Client: The target is a histidine kinase from Methylobacteriaceae: MSNVVPFLRRPAAPPVVVTDVVAVADDLFALLEQLELVSARAAAMGRPAREVERTVQNLLDAVTAVERALDCIGEGDEAGQAR

My starting nanobody, numbered sequentially along its chain, is: QVQLQESGGGLVQAGGSLRLSCAASGRTSSIYAVGWFRQAPGKEREFVATIIIKRGLTYYTDSVKGRFTISRDNAKNTVYLQMNSLKPDDTAVYYCAALLDSGGRIFDAEEYDYWGQGTQVTVSS

The predicted pose of the binder on its target:
């Protein structure tokens, strides 16, 4: 049995504010790409048409929701200018 | 307001090809999806194909997969339906339709906001 547990003695993390915003935006874009790929696979999955259509439509609704989340990321900057 | 005009229909022998066009005018930047539907006499209007304009994603009903291709030319605000290997069962009036609401159901004709007048496709045996 190993009794060695590595401890993290790490240098200072990058600035949290920049990392948080960029990481969230990058993750949302990656999620969009995956949802589009899965929706294309679902369209070709060889199942009854109603099952395929309902599956694809739910995936497209998810794409829309992620797009709306991405739109929200810029609102703080615009709200500061508009009030 | 969006106006849609179909063209390219006609009479063709089985195994032939046609290319339908759907020209959009008006507030075309608000269009989320353009779909093709068809209606044969005595039948309900059925989904044929759709394209999500922004992302270029395409979907087809099973009976046309591999034979029909939907595409777009954003510069001309035109969506095309290339129909190859046509069969008598493809005989119908073909309609293009525009869906504005990105939360709308792309497979359901009743969700589409604007419709063209239709173009007749007749496939003889």
């Amino acid at each position: 049995m190993s009794n060695v547990v590595p401890f993290l003695r790490r240098p200072a993390a990058p600035p949290v504010v920049v990392t948080d915003v960029v990481a969230v935006a990058d993750d949302l874009f990656a999620l969009l790409e995956q949802l589009e790929l899965v929706s294309a696979r679902a369209a070709a999955m060889g199942r009854p048409a109603r099952e395929v259509e309902r599956t694809v439509q739910n995936l497209l609704d998810a794409v829309t929701a992620v797009e709306r989340a991405l739109d929200c990321i810029g609102e703080g900057d615009e709200a500061g200018q508009a009030r | 307001q969006v106006q849609l005009q179909e063209s390219g229909g006609g009479l063709v022998q089985a195994g032939g090809s046609l290319r339908l066009s759907c020209a959009a005018s008006g507030r075309t930047s608000s269009i989320y999806a353009v779909g093709w539907f068809r209606q044969a006499p005595g039948k309900e209007r059925e989904f044929v194909a759709t394209i999500i304009i922004k992302r270029g994603l395409t979907y087809y009903t099973d009976s046309v997969k591999g034979r029909f291709t939907i595409s777009r030319d954003n510069a001309k605000n035109t969506v095309y339906l290339q129909m190859n290997s046509l069969k008598p069962d493809d005989t119908a009036v073909y309609y293009c339709a525009a869906l504005l609401d990105s939360g709308g159901r792309i497979f359901d004709a009743e969700e589409y906001d604007y419709w063209g007048q239709g173009t007749q496709v007749t496939v003889s045996s």

Consultant: All structures and binding changes here are computational predictions, not experimental observations.

Client: Up, down, or flat: binding after L to I at position 57 and Y to W at position 59?

Consultant: Far down, in the prediction. In the starting CDR2, L57 rests against target E36, while Y59 hydrogen-bonds to target S39 and covers A43, V56 and L60. This design cannot be placed reliably. The larger ring or the shifted branching may fit poorly.

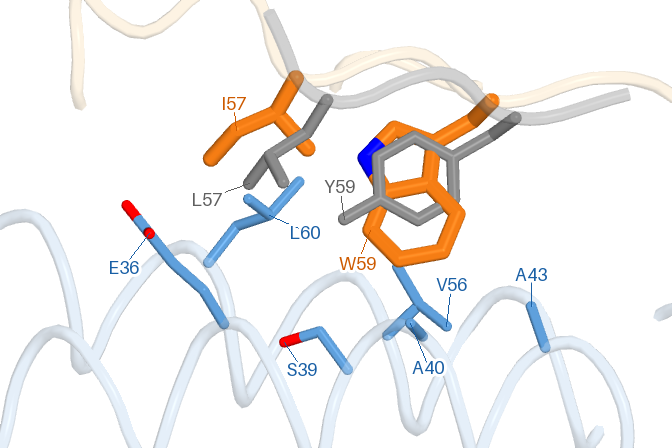
Y to W at position 59 and L to I at position 57, with old side chains gray, new ones orange, and target residues including E36, S39 and L60 blue. In every panel, a dashed line is a polar contact in that particular model; the discussion ignores those that don't recur across predictions.

Client: Does L to M at position 57 improve recognition of the target?

Consultant: Yes, predicted recognition improves. Methionine keeps the contact with target E36 and also reaches L60, probably because its unbranched chain is longer and more flexible. Although binder Y59 loses its hydrogen bond to target S39, this becomes the baseline.

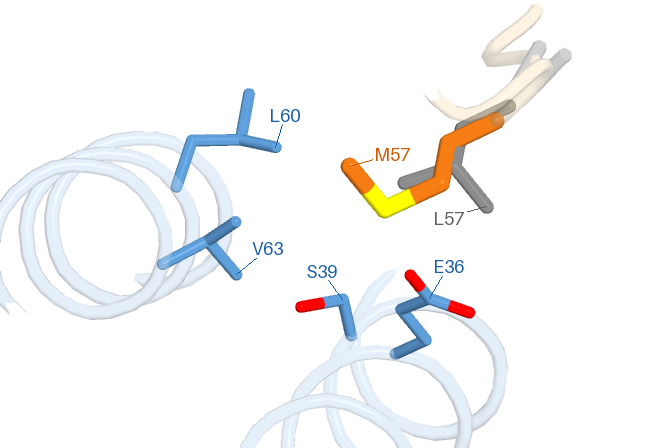
L to M at position 57, with target E36, S39, L60 and V63.

Client: Would I miss a better binder by skipping I to W at position 53, K to R at position 54 and M to L at position 57?

Consultant: No, predicted binding declines sharply. In CDR2, R54 adds a salt bridge to target D71 alongside the one to E67, but L57 gives up target L60. Binder position 53 has no stable contact either way, though tryptophan might disturb the loop.

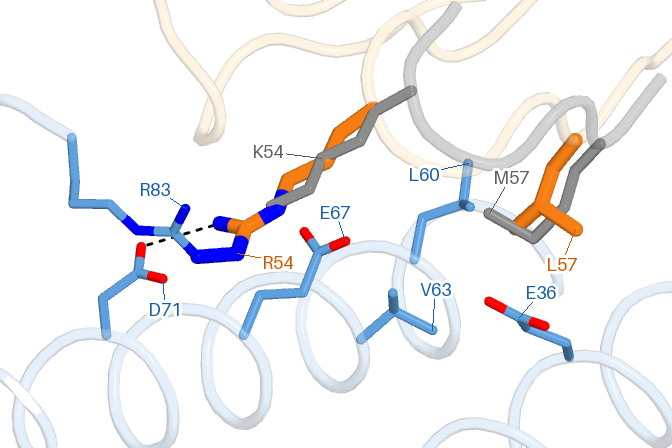
M to L at position 57 and K to R at position 54, with target E36, L60, E67 and D71.

Client: Should I expect to keep, gain or lose binding with I to V at position 106, F to Y at position 107 and E to D at position 111?

Consultant: Expect a gain, making this the baseline. The contacts of these CDR3 residues do not explain it. Residue 106 still touches target L60 and hydrogen-bonds through its backbone to Q57, residue 107 still lies against target E53 and V56, and residue 111 makes no lasting contact.

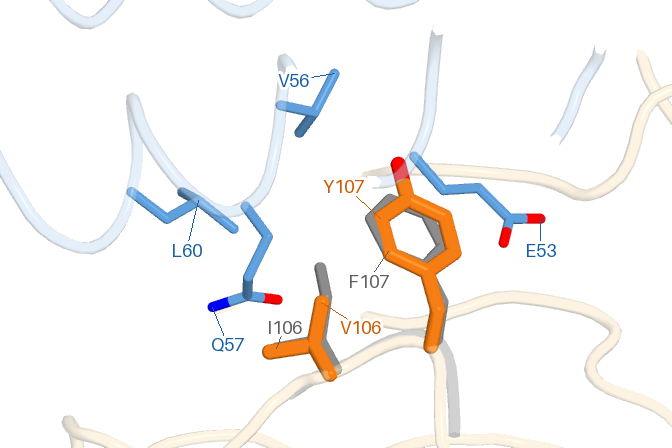
F to Y at position 107 and I to V at position 106, with target E53, V56, Q57 and L60.

Client: Say we combine K to R at position 54, S to A at position 102 and R to L at position 105. Gain, loss, or no real change?

Consultant: A predicted loss. Binder R54 again reaches target D71, and L105 preserves the contact with target Q57. In CDR3, alanine trades serine's hydrogen bond to target R68 for packing against T64. No single mutation can be blamed.

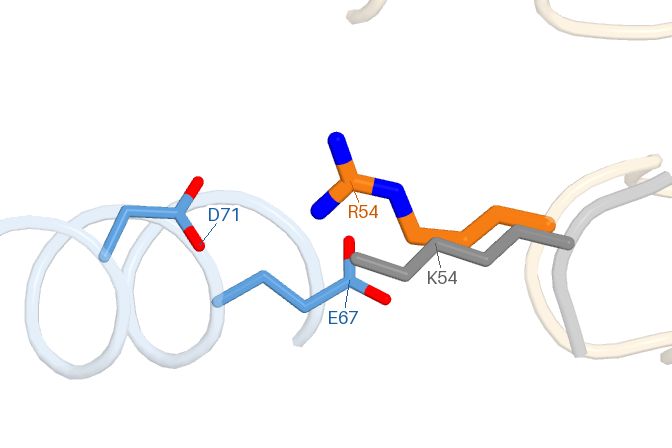
K to R at position 54, with target E67 and D71.

Client: True or false: binding falls below the baseline with Y to F at position 32, M to L at position 57 and R to P at position 105.

Consultant: True, predicted binding is far weaker, with no dependable pose. In the baseline, CDR1's Y32 grazes target L60 and T64, M57 meets target E36 and L60, and R105 leans on target Q57. Proline may distort CDR3 between two backbone hydrogen bonds to that glutamine.

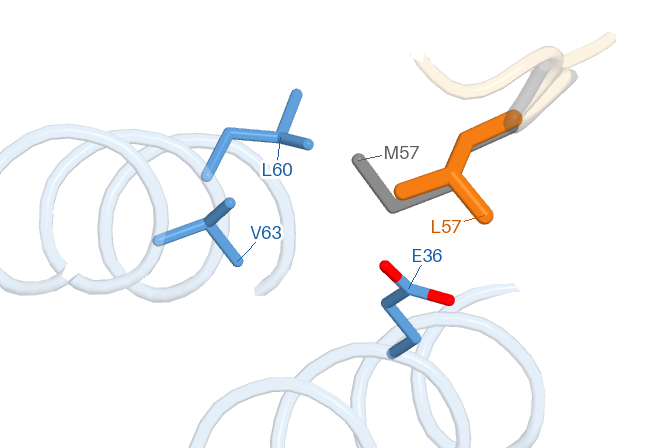
M to L at position 57, laid onto the earlier pose, with target E36, L60 and V63.

Client: Is binding up, down, or flat after V to M at position 34?

Consultant: Flat, as modelled. Neither side chain at this CDR1 position steadily engages the target, which probably explains the tolerance. The baseline keeps V34.

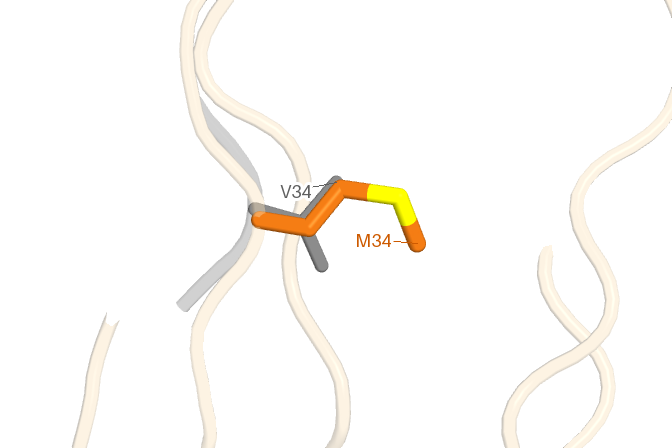
V to M at position 34, with no target residue near enough to draw.

Client: Does R to Y at position 55 confer better recognition?

Consultant: No, predicted recognition worsens greatly. CDR2's R55 lies against target L32 and E36 and forms salt bridges with E36 and E67. Tyrosine touches both glutamates and V63, and hydrogen-bonds to E67, but lacks the positive charge this acidic patch seems to need. Binder S102 also exchanges its hydrogen bond to target R68 for a backbone bond to T64.

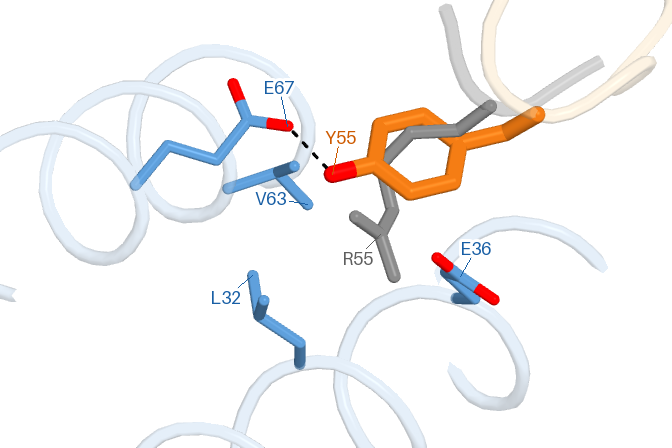
R to Y at position 55, with target L32, E36, V63 and E67.

Client: If I pass over M to L at position 57, V to I at position 106 and Y to F at position 107, do I miss a better binder?

Consultant: No, computed binding declines. Binder residues 106 and 107 keep their partners, but leucine again falls short of target L60, which may contribute. Binder Y59 swaps packing against target S39 for a hydrogen bond, and K54 loses its packing against target E67.

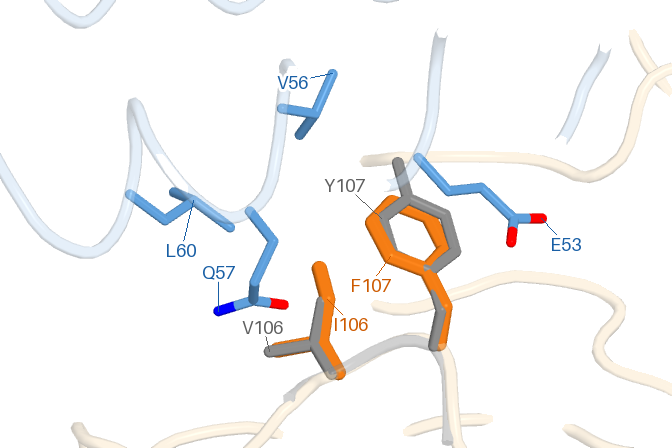
Y to F at position 107 and V to I at position 106, with target E53, V56, Q57 and L60.

Client: Is a design with Y to I at position 32 and V to P at position 106 expected to keep, gain or lose binding?

Consultant: It is expected to lose a great deal, and no trustworthy pose emerges. Binder Y32 is peripheral, whereas V106 touches target L60 and bonds through its backbone to Q57. Proline has no amide hydrogen and could break that bond, though its effect is not isolated.

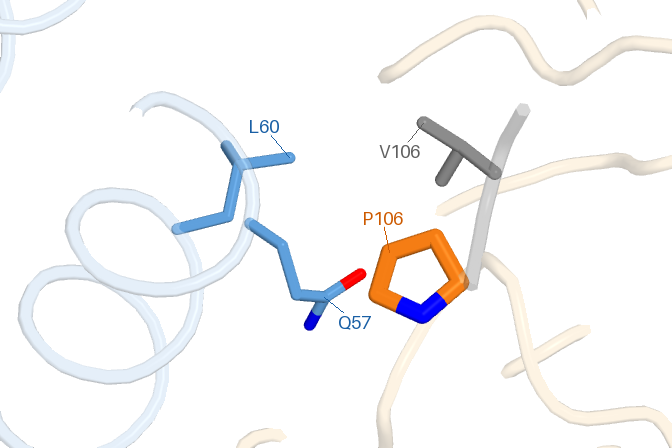
V to P at position 106, with target Q57 and L60.

Client: Say we introduce Y to F at position 59 and S to G at position 102. Gain, loss, or no real change?

Consultant: A predicted gain, and both mutations enter the baseline. Binder F59 covers target S39, A43, V56 and L60 just as tyrosine does, so the hydroxyl seems dispensable on this largely nonpolar patch. Binder G102 only brushes target R68, losing serine's hydrogen bond. Easier ring burial or a freer loop could help, but the contacts do not settle it.

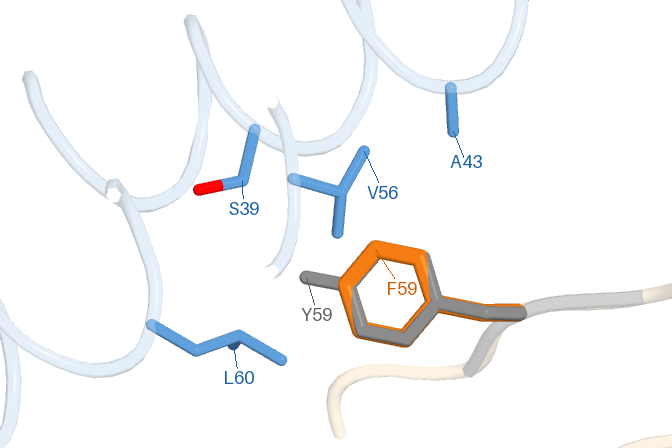
Y to F at position 59, with target S39, A43, V56 and L60.

Client: True or false: Y to D at position 32 with G to W at position 104 binds less well than the baseline.

Consultant: True, by a wide predicted margin. Binder G104 hydrogen-bonds through its backbone to target Q57, and tryptophan may crowd that close approach. Aspartate also puts a charge at the interface's edge. Without a reliable pose, both explanations are tentative.

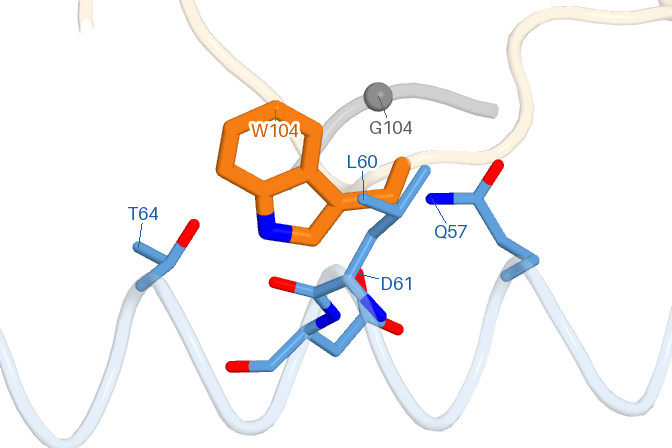
G to W at position 104, laid onto the earlier pose, with target Q57, L60, D61 and T64.

Client: Up, down, or flat after Y to W at position 32 and F to Y at position 59?

Consultant: Down, the prediction says. Binder residue 32 now skims target T64 and E67 instead of L60 and T64, while binder K54 loses its packing against E67. Binder Y59 keeps the same partners. Either the added bulk or the restored hydroxyl might be responsible.

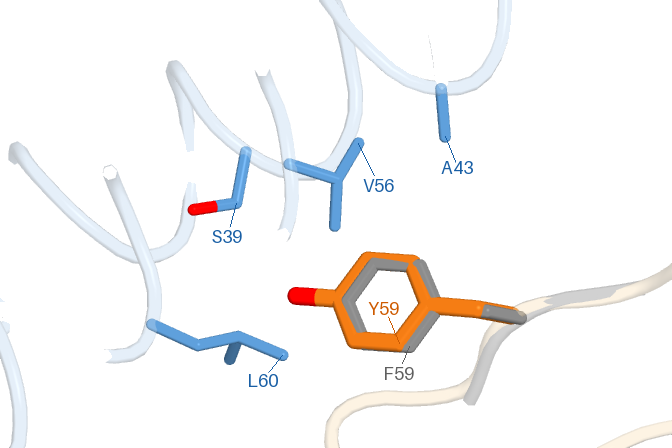
F to Y at position 59, with target S39, A43, V56 and L60.

Client: Do G to D at position 102 and Y to L at position 107 improve recognition?

Consultant: No, modelled recognition is much worse, and the placement is uncertain. Baseline G102 hardly meets target R68, while Y107 lies against target E53 and V56. Leucine may poorly replace that broad ring, or aspartate may strain the loop.

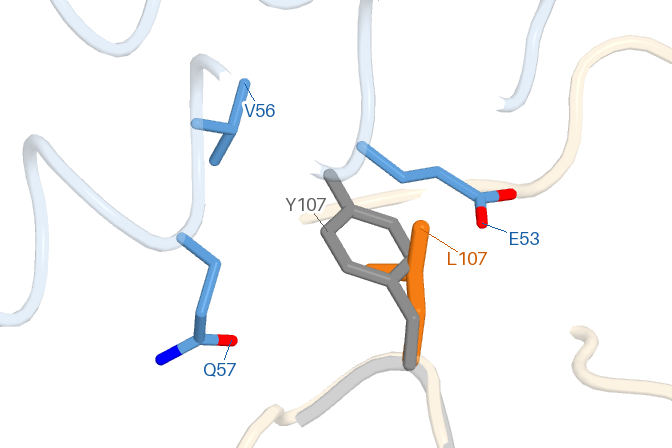
Y to L at position 107, laid onto the earlier pose, with target E53, V56 and Q57.

Client: What about K to R at position 54 alone? Would skipping it mean missing a better binder?

Consultant: No, predicted binding is about the same, so K54 stays. Arginine keeps lysine's contact with target E67 and adds salt bridges to E67 and D71. The cost of stripping water from those charges may cancel the benefit.

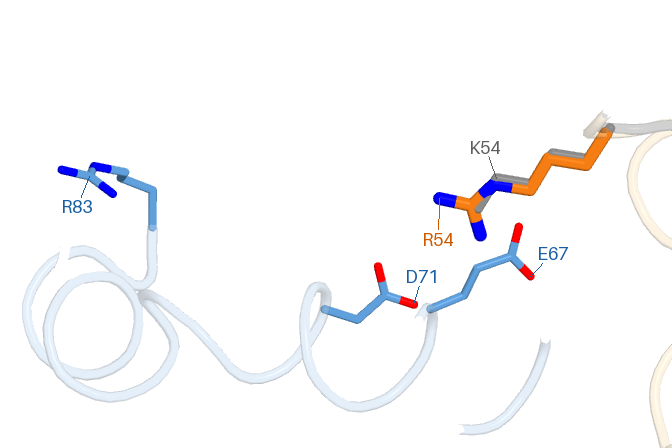
K to R at position 54, with target E67, D71 and R83.

Client: Should binding hold, rise or fall with R to Y at position 55, V to R at position 106 and Y to A at position 107?

Consultant: It is expected to fall steeply, with no credible pose. The design removes the charge bridging target E36 and E67, introduces one where valine meets nonpolar target L60, and deletes the ring against target E53 and V56. Each could hurt.

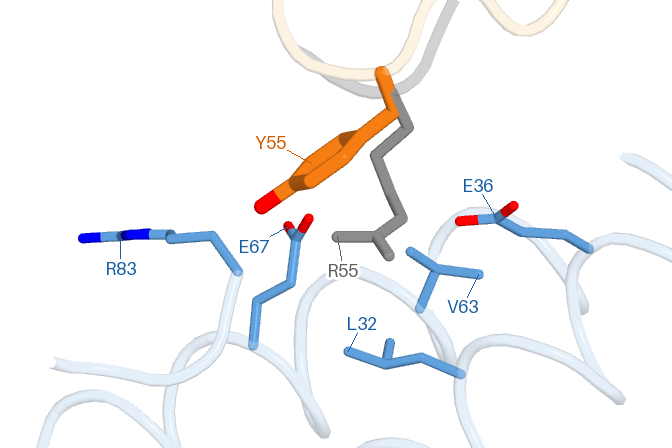
R to Y at position 55, laid onto the earlier pose, with target L32, E36, V63 and E67.

Client: Say we make I to A at position 52. Gain, loss, or no real change?

Consultant: A computed loss. CDR2's I52 sits against target L60, and alanine appears too short to reach it. Binder M57 picks up target V63, apparently without making up the difference.

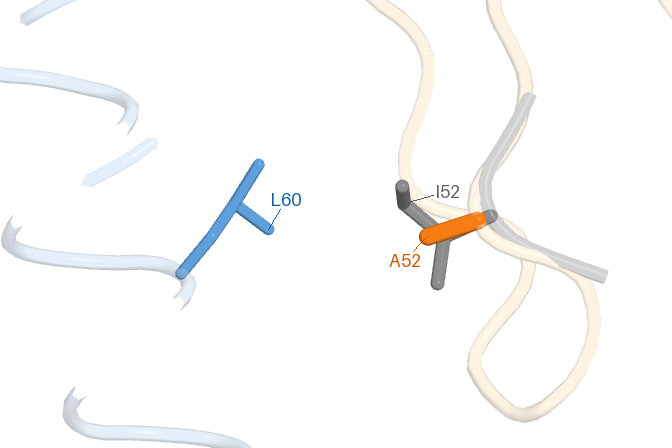
I to A at position 52, with target L60.

Client: True or false: G to T at position 102 with Y to S at position 107 binds less well than the baseline.

Consultant: True, predicted binding is far poorer, and the pose is unresolved. Serine probably cannot cover target E53 and V56 as tyrosine does, while threonine may restrict the loop where glycine brushes target R68.

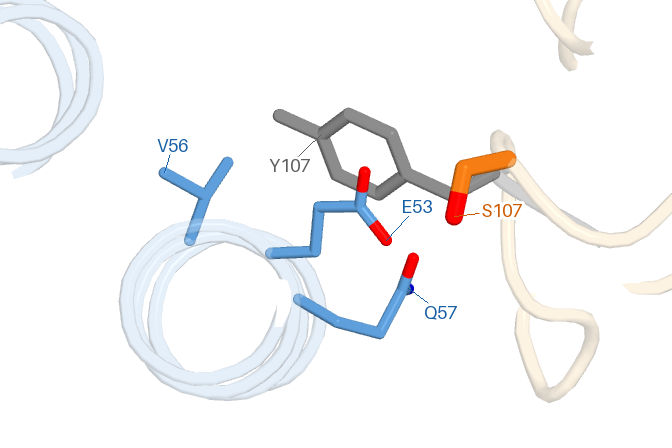
Y to S at position 107, laid onto the earlier pose, with target E53, V56 and Q57.

Client: Which design is best overall?

Consultant: The one carrying M57, F59, G102, V106, Y107 and D111. It has a confidently modelled interface and is predicted to bind far better than the start: QVQLQESGGGLVQAGGSLRLSCAASGRTSSIYAVGWFRQAPGKEREFVATIIIKRGMTFYTDSVKGRFTISRDNAKNTVYLQMNSLKPDDTAVYYCAALLDGGGRVYDAEDYDYWGQGTQVTVSS

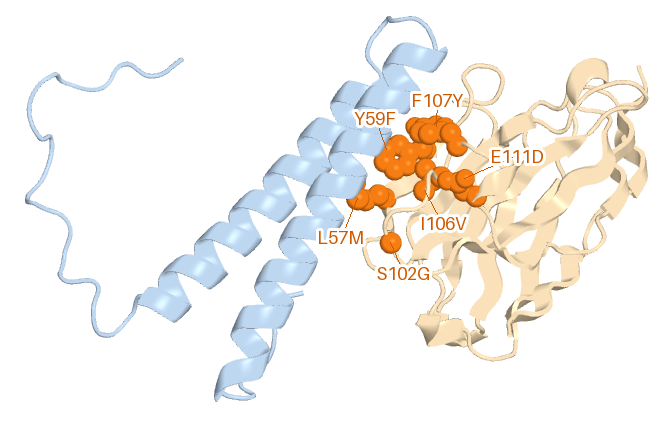
The final complex, with the target pale blue, the binder pale orange and side chains that differ from the start as orange spheres.

Client: What does this target want from a binder?

Consultant: The predictions favor nonpolar cover around L60 on the target's helical surface, supplied by binder I52, M57, F59 and V106. Single mutations support isoleucine over alanine at 52 and methionine over leucine at 57. They also favor a positive arginine at binder position 55, between target E36 and E67, whereas extra salt bridges from position 54 bring no clear gain.

In CDR3, the favored design holds target Q57 through the backbones of G104 and V106, with R105 alongside, and sets an aromatic ring at 107 against target E53 and V56. Framework K65 adds a hydrogen bond to the backbone of target A43.

The predictions argue against proline at binder positions 105 or 106, bulk at 104, losing the ring at 107 and replacing Y32, although these warnings all come from combined mutations.